# Reading an antibody interface with TonB

The target is the C-terminal domain of TonB from Haemophilus ducreyi, and the binder is an antibody Fv.

Target sequence: KAALQRALQHRANNAYPAREKMMRKTGVVTLGFTISPSGKLIDVTVLNSSGNQNLDAAAVQAAEATKVAPPPIGFPPNVTVPIKFSIQ

Starting design: VH: QVQLVQSGAEVKKPGASVKVSCKAFGYTFTDYFMHWVRQAPGQGLEWVGWIDTYSGETRYAQKFQGRVTMTRDTSISTAYMELSRLRSDDTAVYYCARRRWGEPPAFDSWGQGTMVTVSS VL: DIQMTQSPSSVSASVGDRVTIACQASQYISNKVNWYQQRPGKAPQLLIYKASNLQSGVPSRFSGSGSGTDFTLTINSLQPEDFATYYCQQSYTTPWTFGGGTKLEIK

Predicted structure:
């Protein structure tokens, strides 16, 4: 889970919407999803909004674009991950 | 066949609590989250919250924070919703509904509903 | 919270008619819309998920379409058992919210 969170955070950082970053809009988006046998993140849901629709959408799109290693046996069927958009 | 069977109708006074049960049949109980959705008479549907039947973790709509508690007993495949400090506007049919992460990302089976009436 | 606005609130139609019900989300929600049918005195039943996927056991006269903010449920060749209330529901963000419902009545 820690490696997954780091990968998602890294992709989300690179997907920080330019307008929101310029205006210094920050926030935390909490996502819920499951990992398919192929390593895709599916059923990506916003569990807690950042309060900014564009930051939320960026987080969702980053998660949907992320591929990870297939989950090991016993990995939770549902995953909750916070994604932070911050300056610096 | 998948079936969710809920406890019977309840009549309560304002300020009381109610606990509704939902027993699952025909599937692995811990594979699905149990959600609760209510419907006031003649009105639409309102999501109350969920419980992860595997871990016991819960999430509640903000409107119900502090008044609702969802639990489960995996040994009897049963989920519970308790709503406290009841008000007349809590009068509704309360449904349990299952949803798993993945597909379908939807409430694909519902209990028959439990009428809770709050009257002074 | 995402508001789901359904239209019309009620519709009167005859057996054999084609009926279209609209649902609009207050923000972009991709294709993450589900549709439910609720007959009087009964629990809702899933019809359509992810905007256009027909749930197993649901007759093919039901179909859904849309993406983004605007979604439709279509019933082709209306049957007597289709007289019910229909709800859309977004599954994009919590709290999960439903449209106000569309009551389909026999003419």
């Amino acid at each position: 889970k820690a490696a997954l969170q780091r990968a998602l955070q890294h992709r989300a950082n690179n997907a920080y919407p330019a307008r929101e970053k310029m205006m210094r809009k920050t926030g935390v988006v909490t996502l819920g999803f499951t990992i398919s046998p192929s390593g895709k993140l599916i059923d990506v849901t916003v569990l807690n909004s950042s309060g900014n629709q564009n930051l939320d959408a960026a987080a969702v799109q980053a998660a949907e674009a992320t591929k990870v290693a297939p989950p090991p046996i016993g990995f939770p069927p549902n995953v909750t991950v916070p994604i932070k958009f911050s300056i610096q | 066949q998948v079936q969710l069977v809920q406890s019977g109708a309840e009549v309560k006074k304002p300020g009381a609590s109610v606990k509704v049960s939902c027993k699952a049949f025909g599937y692995t109980f811990t594979d699905y989250f149990m959600h609760w959705v209510r419907q006031a008479p003649g009105q639409g549907l309102e999501w109350v919250g969920w419980i992860d039947t595997y871990s016991g973790e819960t999430r509640y709509a903000q409107k119900f924070q502090g008044r609702v508690t969802m639990t489960r007993d995996t040994s009897i495949s049963t989920a519970y919703m308790e709503l406290s400090r009841l008000r007349s506007d809590d009068t509704a049919v309360y449904y349990c509904a299952r949803r798993r992460w993945g597909e379908p990302p939807a409430f694909d089976s519902w209990g028959q509903g439990t009428m809770v009436t709050v009257s002074s | 919270d995402i508001q789901m606005t359904q239209s019309p609130s009620s519709v009167s139609a005859s057996v054999g008619d084609r009926v279209t019900i609209a649902c609009q989300a207050s923000q972009y929600i991709s294709n993450k819309v589900n549709w439910y049918q609720q007959r009087p005195g009964k629990a809702p039943q899933l019809l359509i998920y992810k905007a256009s996927n027909l749930q197993s056991g649901v007759p093919s006269r039901f179909s859904g379409s849309g993406s983004g903010t605007d979604f439709t449920l279509t019933i082709n060749s209306l049957q007597p058992e289709d007289f019910a209330t229909y709800y859309c529901q977004q599954s994009y963000t919590t709290p999960w919210t439903f449209g106000g419902g569309t009551k389909l009545e026999i003419k």

All structures here are models, and every effect on binding is a computed judgment of the interface rather than a measurement. Numbering runs sequentially along each chain, with binder residues marked VH or VL.

The starting design sits along the target stretch from Asp43 to Leu47. VH Arg99 forms a salt bridge with Asp43, which VH Trp101, Gly102 and Pro105 of CDR-H3 also contact. In CDR-L3, VL Tyr92 and Thr94 pair backbone to backbone with target Val46, while VL Trp96 rests on target Thr45.

## 1. VH F33Q

Taken on its own, VH F33Q appears to slightly disfavor predicted binding. The CDR-H1 phenylalanine lies against target Asn78, whereas glutamine finds no lasting partner. VH Tyr54 gains contact with target Pro76 and Pro77, apparently without making up the loss. Phenylalanine stays.

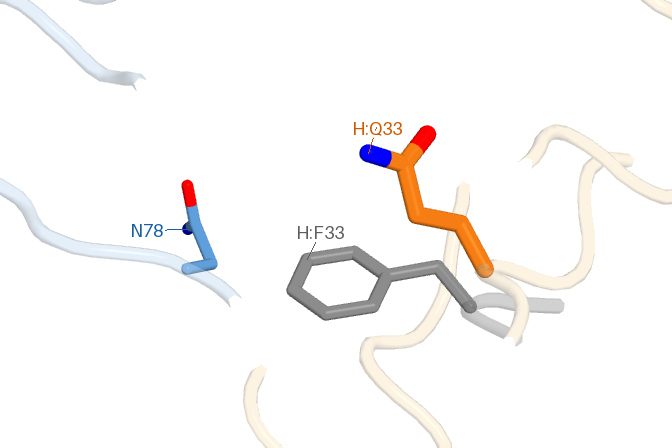
VH F33Q beside target Asn78, with the old side chain gray, the new one orange and the target blue. Only one of the repeated predictions is pictured each time, with dashes for its possible hydrogen bonds; a bond that most other predictions lack is treated as absent in the text.

## 2. VL T93H

VL T93H appears to have no effect on predicted binding to the target. Like threonine, histidine touches target Val46 and hydrogen-bonds to its backbone. It also reaches target Ser49, to no evident benefit, and is not kept.

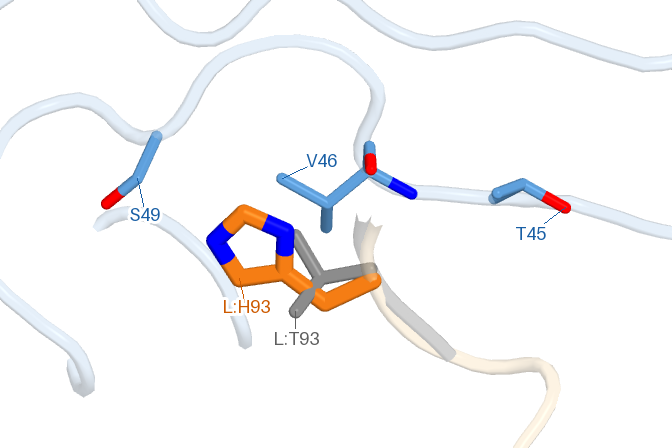
VL T93H with target Thr45, Val46 and Ser49.

## 3. VL Y92M

Once VL Y92M is introduced, the Fv is predicted to bind slightly more tightly. Methionine preserves the backbone pairing with target Val46 and the contact with Val60, and adds Ala57. A flexible, nonpolar chain may fit these small helix residues better than a ring, although VL Thr93 loses its hydrogen bond. This becomes the working design.

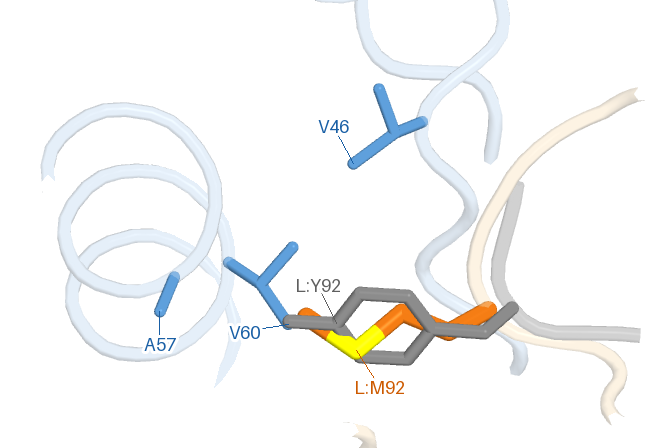
VL Y92M with target Val46, Ala57 and Val60.

## 4. VH W101F

Taken on its own, VH W101F appears binding-neutral in the model. Tryptophan spreads across target Gly32, Phe33, Asp43, Thr45, Leu47 and Asn78, while phenylalanine settles against Pro77 and Asn78. The smaller footprint seems to serve equally well, but the working design retains tryptophan.

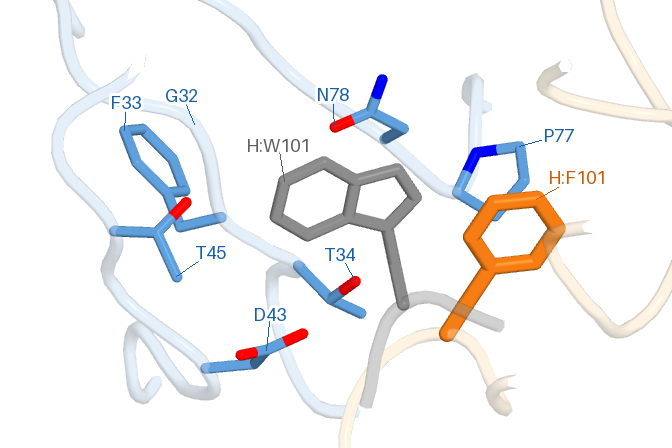
VH W101F with target residues including Asp43, Pro77 and Asn78.

## 5. VH W101Y

VH W101Y appears to greatly impair predicted binding. Tyrosine covers tryptophan's patch and adds hydrogen bonds to target Thr45 and Asn78. Elsewhere, however, VL Lys32 loses its salt bridge to target Glu64, and VH Arg59 lets go of target Leu47. These losses may outweigh the local gains, and the mutation is dropped.

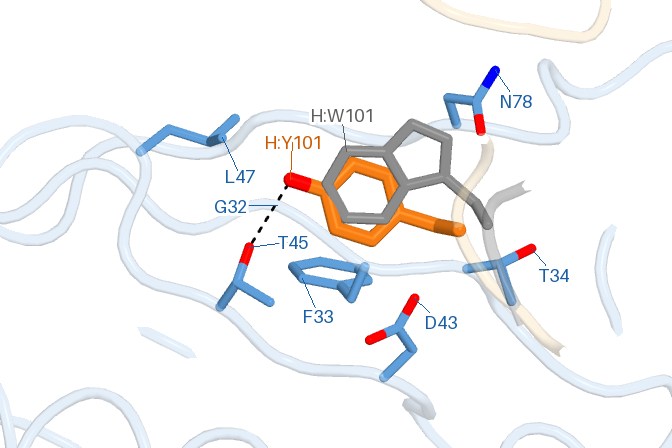
VH W101Y with target residues including Thr45, Leu47 and Asn78.

## 6. VL W96S

With VL W96S in place, the Fv is expected to be a much weaker binder. Serine is probably too small to replace the indole against target Thr45, but the complex cannot be placed reliably, so its contacts are unknown. Tryptophan stays.

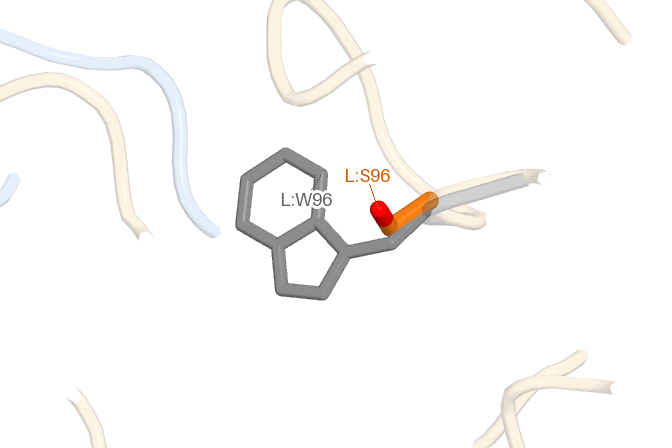
VL W96S, with the old binder laid onto the new pose.

## 7. VH G102R

By itself, VH G102R appears to strongly disfavor modelled binding. Glycine's backbone hydrogen-bonds to target Asp43, and with arginine no dependable arrangement emerges. The loop may need glycine's small size or conformational freedom, and the working design keeps it.

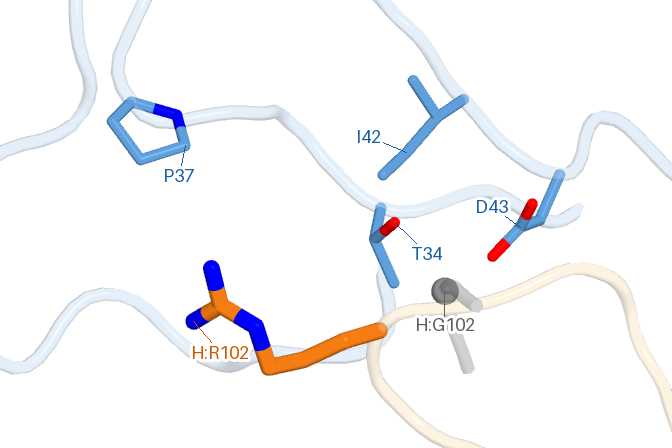
VH G102R with target Thr34, Pro37, Ile42 and Asp43.

## 8. VL W96L

VL W96L appears to severely impair computed binding. Leucine fails to maintain tryptophan's contact with target Thr45, and VH Arg59 loses its hydrogen bond to target Leu47. Together with the serine result, this suggests that the site needs a broad ring and that hydrophobicity alone is insufficient. Leucine is discarded.

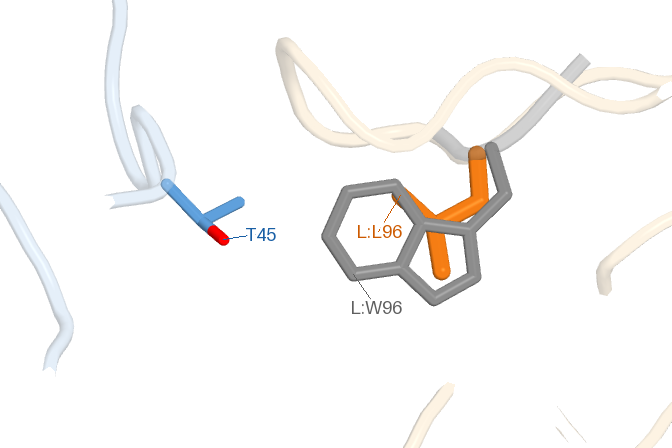
VL W96L with target Thr45.

## 9. VH R99H

Once VH R99H is introduced, the Fv becomes a far weaker binder by prediction. Histidine is shorter than arginine and mostly uncharged, so it probably cannot replace the salt bridge to target Asp43. The resulting structure is too uncertain to confirm this. Arginine remains.

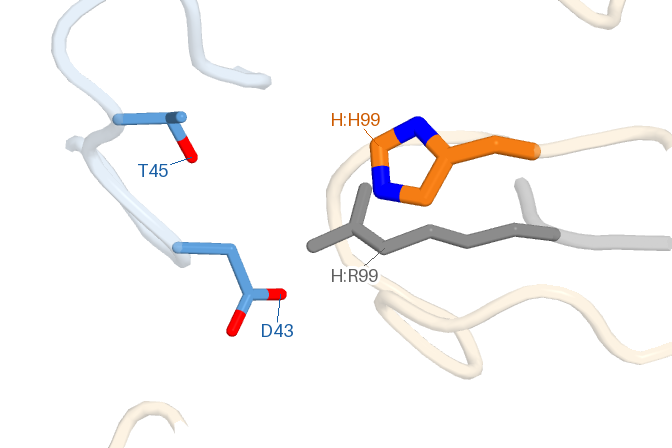
VH R99H with target Asp43 and Thr45.

## 10. VL Q27L

Taken alone, VL Q27L appears to strongly disfavor predicted binding. Both side chains touch target Gln53, so the local contacts do not explain the drop. Farther away, VL Trp96 comes off target Thr45, which may signal a wider shift. Glutamine is retained.

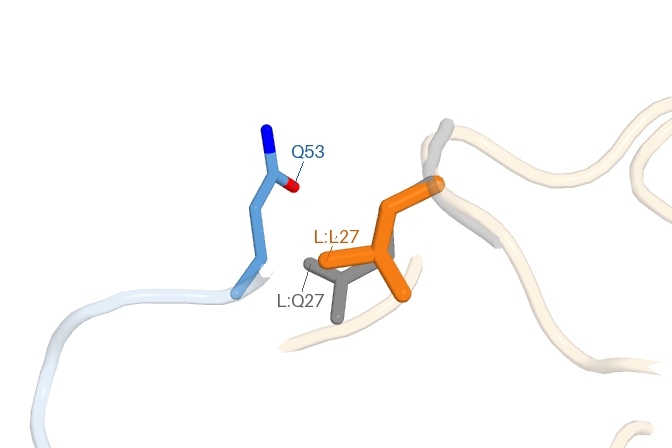
VL Q27L with target Gln53.

## 11. VL T94I

VL T94I appears to improve predicted binding to the target. Backbone pairing with target Val46 survives, while threonine's hydrogen bond to the Leu47 backbone gives way to nonpolar contact with that leucine. Isoleucine plausibly covers this hydrophobic residue better, even though VH Arg59 stops leaning on it. The mutation joins VL Y92M in the working design.

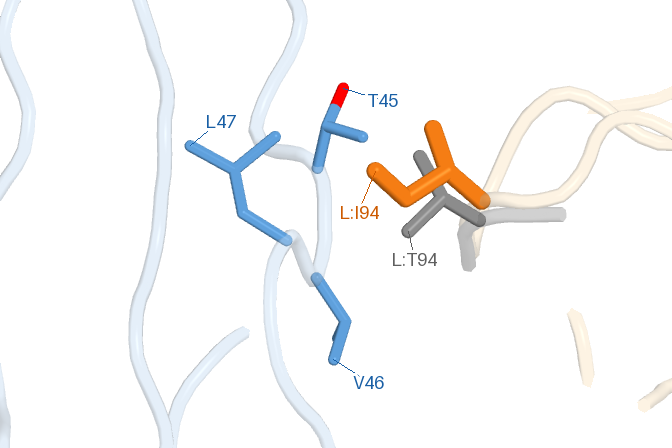
VL T94I with target Thr45, Val46 and Leu47.

## 12. VL T93F

With VL T93F added, the Fv is predicted to bind far more weakly. Phenylalanine still touches target Val46 but also meets Asp56, whose charge may suit a nonpolar ring poorly. Target Leu47 also loses its contact with VH Trp50 and its hydrogen bond from VH Arg59. Threonine stays.

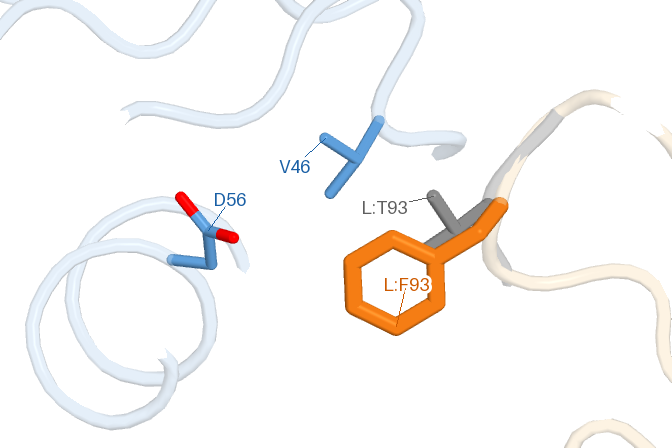
VL T93F with target Val46 and Asp56.

## 13. VH R59Y

On its own, VH R59Y appears neutral for computed binding. Arginine hydrogen-bonds to the backbone of target Leu47, which tyrosine only grazes. That bond therefore seems dispensable here, though the working design is unchanged.

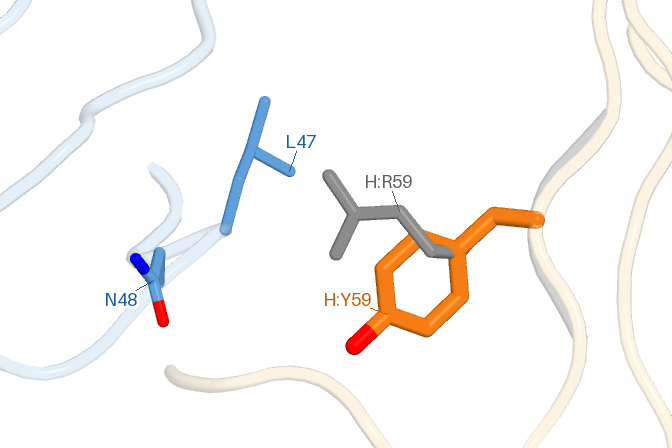
VH R59Y with target Leu47 and Asn48.

## 14. VH P105G

VH P105G appears to sharply impair modelled binding. Proline rests against target Asp43, while the glycine variant yields no trustworthy placement. Exchanging the most constrained residue for the most flexible may loosen CDR-H3. Proline is kept.

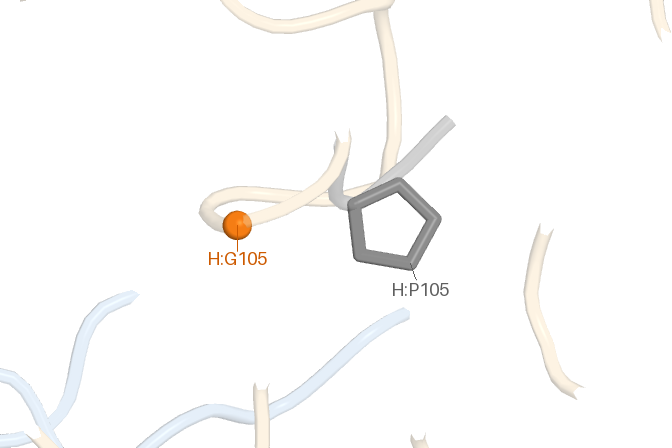
VH P105G, with the old binder laid onto the new pose.

## 15. VH P105N

Once VH P105N is introduced, expected binding becomes much weaker. Asparagine still touches target Asp43, but that aspartate now pairs with VL Lys50 instead of VH Arg99. Both replacements fit the idea that proline shapes the loop so that the arginine can reach its partner. Asparagine is not carried forward.

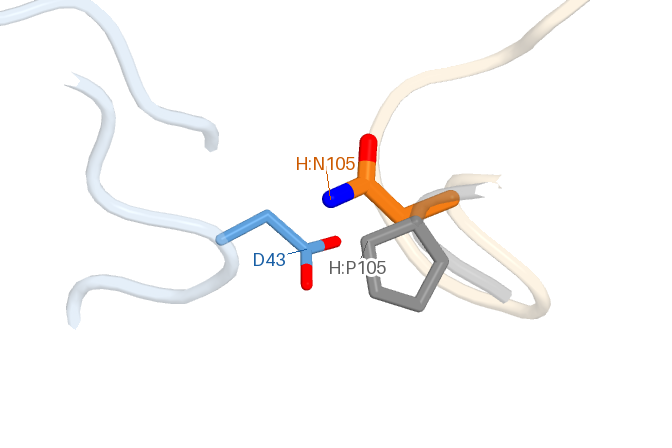
VH P105N with target Asp43.

## 16. VL T93I

Taken on its own, VL T93I appears binding-neutral in the prediction. Isoleucine lies against target Val46 as threonine does. VL Tyr28 gains target Gln61 while VL Met92 loses target Ala57, perhaps an even trade. Threonine remains.

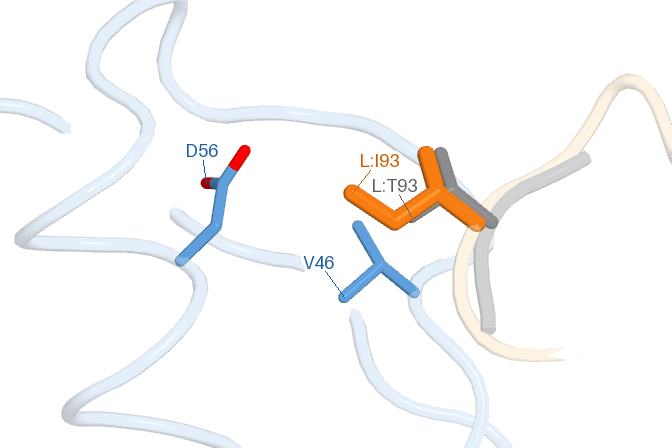
VL T93I with target Val46 and Asp56.

## 17. VH W101Y

VH W101Y, now made alongside VL Ile94, appears to improve predicted binding. Tyrosine leaves target Gly32, Phe33, Asp43 and Thr45 to sit against Pro77 and Asn78. VH Tyr54 meets target Pro76 and Pro77, and such aromatic contact with prolines may repay the hydrogen bonds lost from VH Arg59 to target Leu47 and from VH Gly102 to target Asp43.

The same mutation fares far worse in design 5, where tyrosine occupies tryptophan's patch. The two sequences differ only by VL T94I, so the effect of this VH mutation appears to depend on the other chain. This time it is kept.

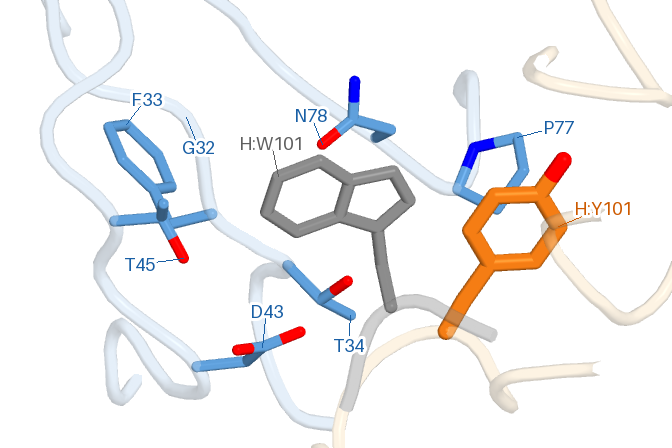
VH W101Y with target residues including Asp43, Pro77 and Asn78.

## The final design

Design 17 is the best overall, combining VL Y92M, VL T94I and VH W101Y. Its interface is modelled with confidence, and its predicted binding is far better than that of the starting design.

Final sequence: VH: QVQLVQSGAEVKKPGASVKVSCKAFGYTFTDYFMHWVRQAPGQGLEWVGWIDTYSGETRYAQKFQGRVTMTRDTSISTAYMELSRLRSDDTAVYYCARRRYGEPPAFDSWGQGTMVTVSS VL: DIQMTQSPSSVSASVGDRVTIACQASQYISNKVNWYQQRPGKAPQLLIYKASNLQSGVPSRFSGSGSGTDFTLTINSLQPEDFATYYCQQSMTIPWTFGGGTKLEIK

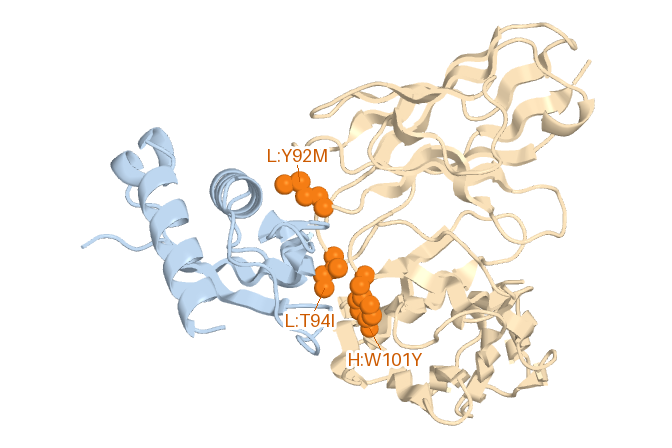
The final complex, with the target pale blue, the binder pale orange and the mutated side chains as orange spheres.

## What this target wants

Around target Asp43, the predictions favor a long cation at VH 99, glycine at VH 102 and proline at VH 105. Along the adjoining strand, they favor VL Trp96 against target Thr45 and backbone pairing of VL 92 and 94 with target Val46. Those paired positions do best with nonpolar side chains: methionine toward target Ala57 and Val60, and isoleucine toward target Leu47. At VH 101, tyrosine facing target Pro77 and Asn78 is favored, but only with VL Ile94 present.

The predictions argue against shrinking VL Trp96, replacing the CDR-H3 arginine, glycine or proline, and placing leucine at VL 27 or phenylalanine at VL 93. They mildly prefer phenylalanine to glutamine at VH 33, and tolerate tyrosine at VH 59 and histidine or isoleucine at VL 93.